The target is a NIPSNAP domain-containing protein from Sulfobacillus, and the sequence shown may be a single domain of it. The binding site combines loop stretches, part of a helix and neighbouring strands, and the binder is a nanobody. All structures and outcomes here are model predictions that no experiment has tested.

Target sequence: MTRYIVEFRTNPGEGDKAMGLFRQMKEYFKNQHQKTLEVFYQAFGAPGTFQAVMDFESLAQLETLANAIRKDPAYQRLSDEARRVFTADSFSTSVYYQV

Starting nanobody: QVQLQESGGGLVQAGGSLRLSCAASGNIFKNDAMGWYRQAPGKEREFVAAILPSGVANYADSVKGRFTISRDNAKNTVYLQMNSLKPEDTAVYYCASQLYNYWGQGTQVTVSS

Co-folded model of the target and the binder:
């Protein structure tokens, strides 16, 4: 099991747009790629801080998905909106392996 | 959509007390963790306290035992009771929505002597 985690922050005042975008992203990954995206907020910590989490069977499966979404105009539109809603320099990526 | 309004700041002597209030509008308060932050002149904004929807609270070490955060979910209001105030507590105090990253305009607290 490979767990992919992205931590990021919303721009101040963009919380409602962020919630809508999370729903659209969840639907996109479920319908187009049969993947579950989970999103959590940091209840104690910096305001507007989130983790988006996706689990894979392997790093290779993760890389296959990354390549597919890079080419997909539907994902590009969601990604464009994300750039307006989330703080550009706030993204941090982590990969975990199951012990 | 959510508006946050702080009140209760002012001038107080060292050792005194103040109670800050933060009124939240909208229907999101019940699922949101709420926080208090402060910023003194020339310093970065720092965490003071936060409270979960359940009422569980977390505090910065510098205020533990002196400050108490509480919430009234029926009134969509968060409070910060500040006791044993010190000149170092002088700052603008901000209320924030942890989930939505909304911020109030701030209320000034000034602790003299």
């Amino acid at each position: 099991m490979t767990r992919y985690i992205v931590e990021f922050r919303t721009n101040p005042g963009e919380g409602d747009k962020a919630m809508g975008l999370f729903r659209q992203m969840k639907e996109y990954f479920k319908n187009q790629h049969q993947k579950t995206l989970e999103v959590f907020y940091q209840a104690f910590g910096a305001p507007g801080t989130f983790q988006a989490v996706m689990d894979f069977e392997s790093l290779a499966q993760l890389e296959t998905l990354a390549n597919a979404i890079r080419k997909d105009p539907a994902y590009q539109r969601l990604s464009d909106e994300a750039r307006r809603v989330f703080t550009a320099d706030s993204f941090s990526t982590s990969v975990y392996y199951q012990v | 959509q959510v508006q946050l309004q702080e009140s209760g700041g002012g001038l107080v002597q060292a050792g005194g007390s103040l109670r800050l209030s933060c009124a939240a509008s909208g229907n999101i308060f019940k699922n949101d963790a709420m926080g208090w932050y402060r910023q003194a002149p020339g310093k970065e904004r720092e965490f003071v306290a936060a409270i979960l929807p359940s009422g569980v609270a977390n505090y910065a070490d510098s205020v533990k035992g002196r400050f108490t955060i509480s919430r009234d979910n029926a009134k969509n209001t968060v409070y910060l009771q500040m006791n044993s105030l010190k000149p170092e507590d002088t700052a603008v105090y901000y209320c924030a929505s942890q989930l939505y990253n909304y911020w109030g305009q701030g209320t000034q607290v000034t602790v003299s002597s």

Numbering runs sequentially along each chain rather than following an antibody scheme. The target's site comprises loop residues T10 to G13, Q42 to G45, P47 and G48, helix residues G15, D16 and M19, and strand residues Y41 and F50. Each variant mutates the parent sequence, the best nanobody so far, and is compared with it.

What does A50M in CDR2 do? Computed binding goes down. Methionine rests against the target's F44 as alanine does, but the binder's Y37 loses its hydrogen bond to the backbone of target G45. The longer side chain may disturb the fit along this loop.

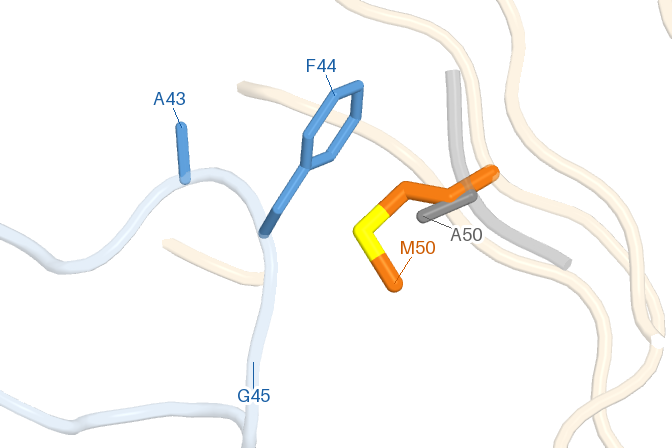
A50M beside target A43, F44 and G45, with the old side chain gray, the new one orange and target residues blue. Here and below, any dashes link polar atoms that lie close in one sampled model; a bond that most other predictions lack is treated as absent in the text.

How does D32I in CDR1 fare together with Y100R in CDR3? The predicted loss is large. Position 32 only grazes the target's Y41 in either form. Arginine forms a salt bridge with target D16 but gives up tyrosine's packing against G15, D16 and M19, and the binder's Y102 loses its bond to the D16 backbone. A charge pair may be a poor substitute for a ring covering the helix, although D32I could also contribute.

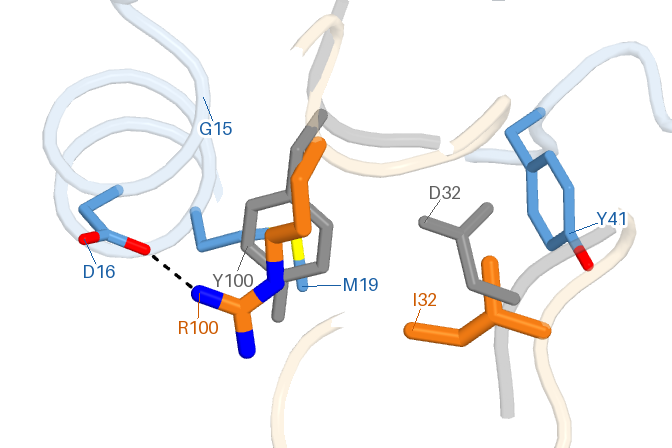
Y100R and D32I with target G15, D16, M19 and Y41.

What follows from Q98L and L99F, both in CDR3? The modelled interface deteriorates. Leucine adds packing on the target's A43 but lacks glutamine's hydrogen bond to the G45 backbone. Phenylalanine keeps the hydrophobic partners of position 99: target M19, Y41 and F50. Nearby, the binder's Y100 leaves M19 and Y102 loses its bond to the D16 backbone. Neither mutation can be singled out.

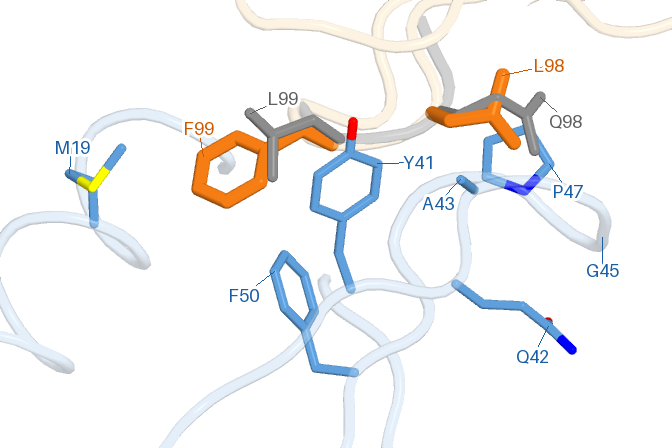
Q98L and L99F with target M19, Y41, A43, G45, P47 and F50.

And if L99F is paired with I51T in CDR2? This is a poorer predicted binder. Position 51 remains at the fringe of the target's F44, and position 99 keeps its partners, so the contacts offer no explanation.

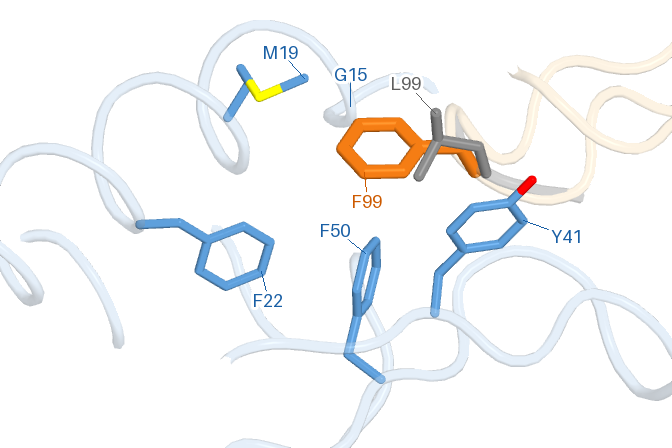
L99F among target M19, F22, Y41 and F50.

What happens with Y100N and Y102K in CDR3? Computed binding falls. Asparagine exchanges packing on the target's helix for hydrogen bonds to the backbone of G13 and G15. Lysine makes no lasting contact, whereas Y102 lies against target G13 and hydrogen bonds to D16. The binder's Q98 gains a bond to the target's Q42 backbone, but the new bonds apparently cannot replace the tyrosines.

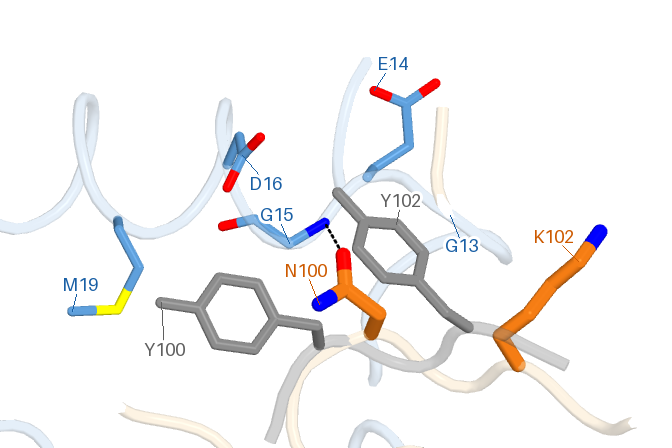
Y100N and Y102K with target G13, G15, D16 and M19.

How do L99Y and N101F in CDR3 affect the complex? It is a much poorer predicted binder, and the model cannot place it reliably. In the parent, L99 occupies a hydrophobic patch, while N101 bonds to the backbone of the target's T10 and G13 and lies against P47 and G48. The bulky rings may crowd these sites, but that remains a guess.

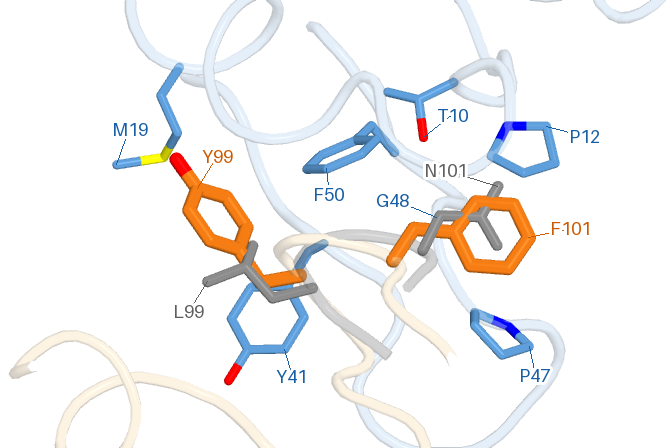
N101F and L99Y with target T10, M19, Y41, P47, G48 and F50.

What about P53V in CDR2 with Q98K in CDR3? Computed binding is essentially unchanged. Position 53 stays clear of the target. Lysine, also long with a polar tip, reproduces glutamine's packing on target Y41 and P47 and its bonds to G45 and G48. The binder's V56 picks up target F44, while Y102 loses its bond to the D16 backbone. The parent sequence stays.

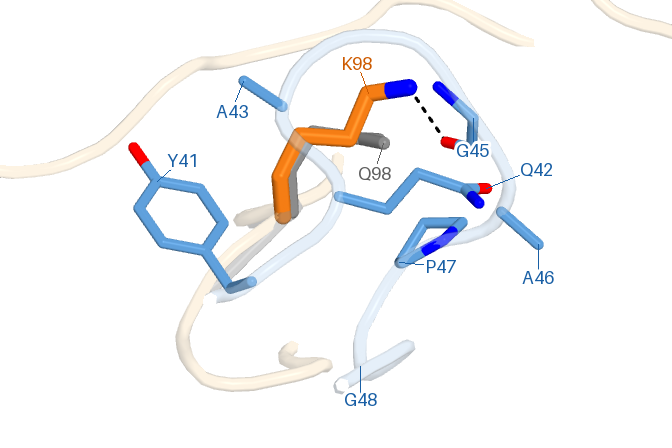
Q98K with target Y41, G45, P47 and G48.

What comes of combining Q98L with Y100H? The result is a predicted loss. Leucine touches the target's A43 but loses Y41 and the bond to G45. Histidine packs and bonds at target G15 only, leaving D16 and M19, and the binder's Y102 again loses its backbone bond. The smaller ring may cover too little of the helix, though its effect is not isolated.

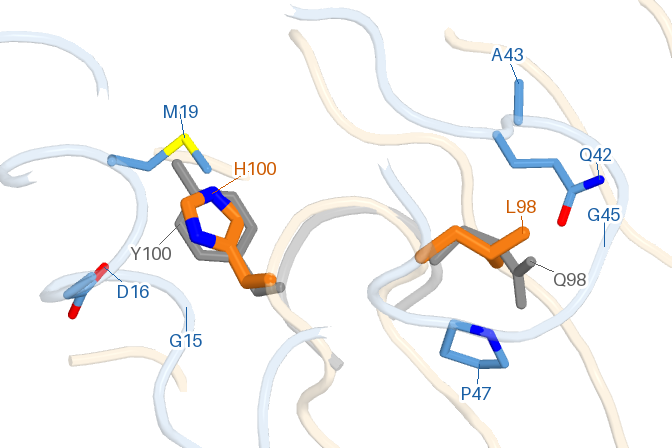
Q98L and Y100H with target G15, D16, M19, A43, G45 and P47.

What is the effect of A33V in CDR1? The modelled interface deteriorates. Valine still packs against the target's Y41 and A43, but the backbone hydrogen bond to Y41 disappears. Even though the binder's Q98 gains contacts with target Q42, A43 and A46, the branched side chain seems too large for this close approach.

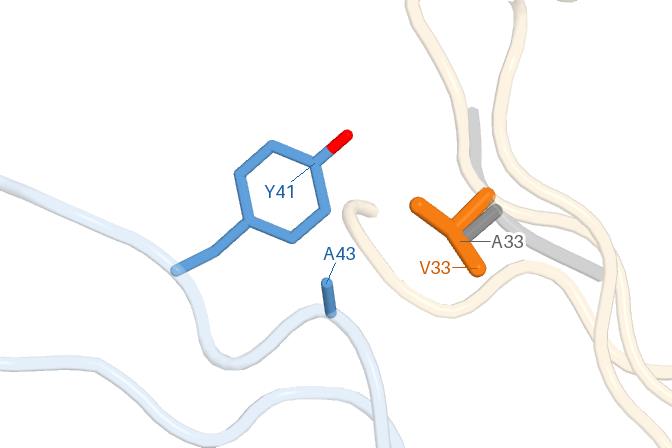
A33V beside target Y41 and A43.

How do A96H and L99V in CDR3 perform? Computed binding goes down. Histidine reaches the target's P47, which alanine hardly meets, while the shorter valine no longer reaches target F50. The binder's Q98 gains contacts with target Q42, A43 and A46 but loses its G48 bond, Y37 loses its G45 bond, and N101 leaves P47. Crowding at 96 and underfilling at 99 are both plausible.

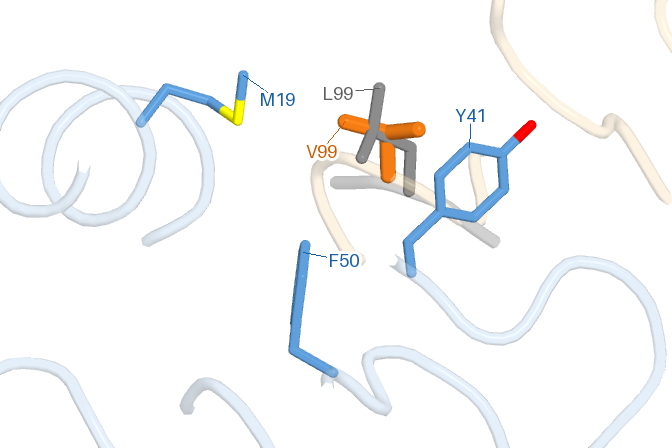
L99V with target M19, Y41 and F50.

What do N31R in CDR1 and L99M in CDR3 bring? The variant is a better predicted binder and becomes the parent sequence. Position 31 keeps its backbone bond to the target's Y41, and methionine meets the same M19, Y41 and F50 as leucine. Its flexible chain may fit more comfortably, but the contacts do not reveal which mutation helps.

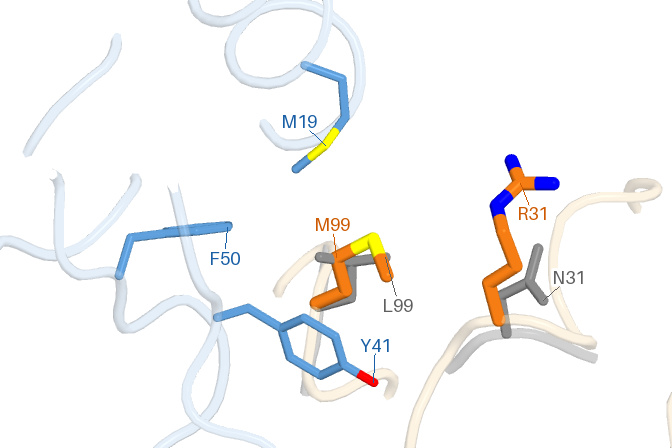
L99M and N31R with target M19, Y41 and F50.

What does N58R in CDR2 do alone? The modelled interface is about as good as before. Both side chains lie against the target's F44, and the mutation is not kept.

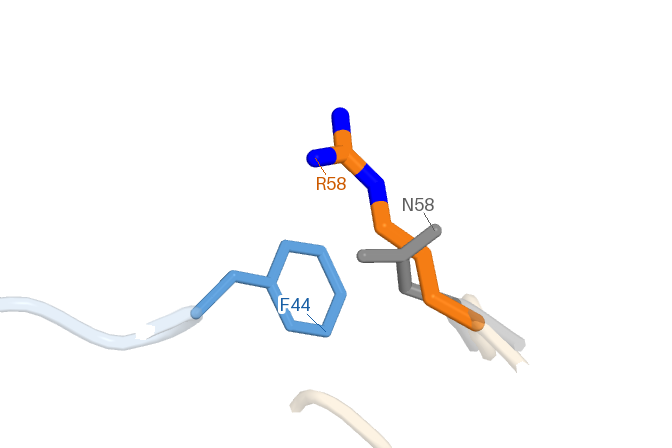
N58R beside target F44.

And N58R together with N101H in CDR3? Computed binding goes up, and both mutations carry forward. Arginine stays on the target's F44. Histidine retains asparagine's contacts with the target's T10 backbone, P47 and G48, adds a bond to the T10 side chain, and packs on N11 and P12. Backbone bonds also form from H101 to target G13 and from Y100 to target G15. Since N58R alone is neutral, the gain probably comes from histidine, a ring that can both pack and hydrogen bond.

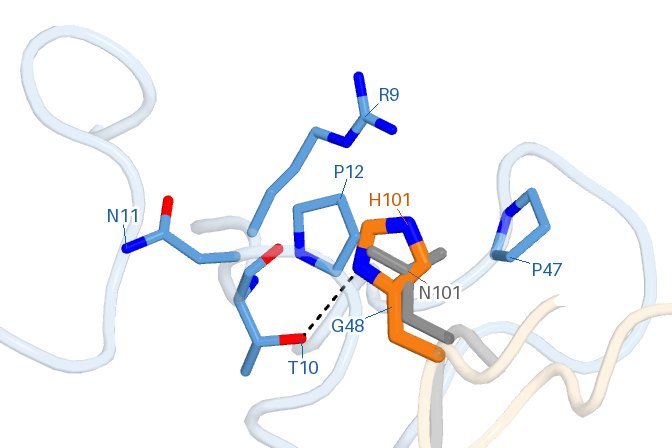
N101H with target T10, N11, P12, P47 and G48.

What happens with Q98V in CDR3? The modelled interface improves, giving a new parent sequence. Valine keeps the target's Y41 and the backbone bond to G48 and packs on A43, while giving up P47 and glutamine's bonds to the A43 and G45 backbone. The binder's framework F47 now settles against target F44 and G45, although R31 and Y102 lose backbone bonds to target Y41 and D16, respectively. A compact hydrophobic side chain may allow a snugger fit that outweighs the lost bonds.

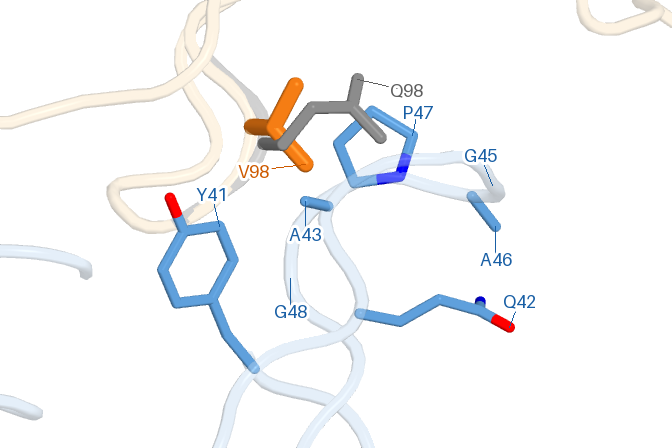
Q98V with target Y41, A43, G45, P47 and G48.

How does D32L in CDR1 fare with R58Q in CDR2? Computed binding drops sharply. Position 32 still only brushes the target's Y41 and position 58 still meets F44, but the binder's F47 comes away from target F44 and G45. The contacts at the mutated positions do not explain so large a change.

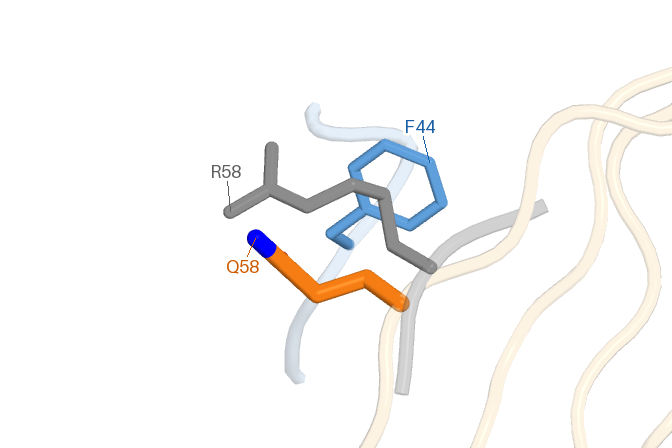
R58Q beside target F44.

What results from R58Y in CDR2 and A96W in CDR3? There is a large predicted loss. Tyrosine stays on the target's F44. Tryptophan packs on target P47, while the binder's W103 loses that contact and H101 loses target N11. As with A96H, bulk here may displace existing contacts, though neither is tried alone.

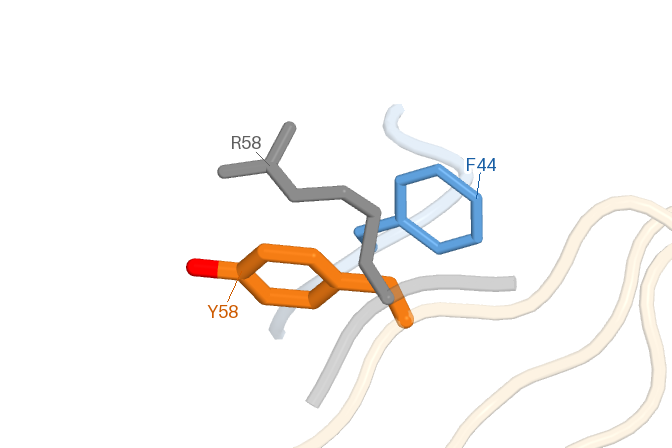
R58Y beside target F44.

What do A50Y and R58G in CDR2 do? The modelled interface deteriorates markedly. Tyrosine touches the target's F44, but glycine has no side chain to do so. The binder's L52 also leaves F44, and its F47 leaves target G45. Added bulk at 50 and lost contact at 58 may together unsettle this cluster.

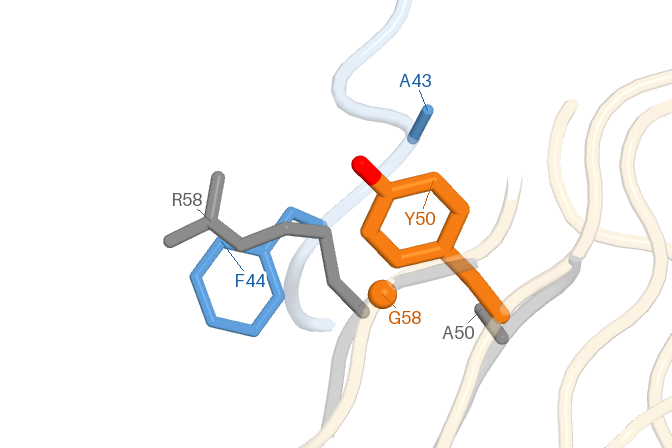
A50Y and R58G with target A43 and F44.

The best design overall carries N31R, N58R, Q98V, L99M and N101H. It is a much better predicted binder than the start, with a confidently modelled interface.

Final nanobody: QVQLQESGGGLVQAGGSLRLSCAASGNIFKRDAMGWYRQAPGKEREFVAAILPSGVARYADSVKGRFTISRDNAKNTVYLQMNSLKPEDTAVYYCASVMYHYWGQGTQVTVSS

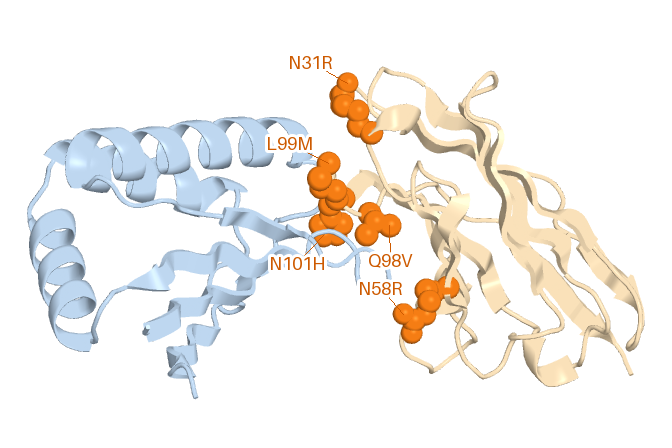
The final complex, with the target pale blue, the binder pale orange and side chains that differ from the start as orange spheres.

Against this target, the predictions favor an interface carried largely by CDR3. They favor compact valine at 98 against the target's Y41 and A43, flexible hydrophobic methionine at 99 against M19, Y41 and F50, and histidine at 101 to pack and hydrogen bond along the loop from T10 to G13. The binder's Y100 and Y102 are best kept to cover the helix and bond to target D16. Around target F44, the binder's F47, A50, L52 and R58 supply packing, while its Y37 and W103 rest on target P47.

The predictions favor keeping alanine at binder positions 33 and 50, where enlargement alone lowers computed binding. On the weaker evidence of paired mutations, they also argue against bulk at 96, aromatic rings or a shorter chain at 99, phenylalanine at 101, hydrophobic replacements for D32, and trading either CDR3 tyrosine for a charged or smaller polar residue.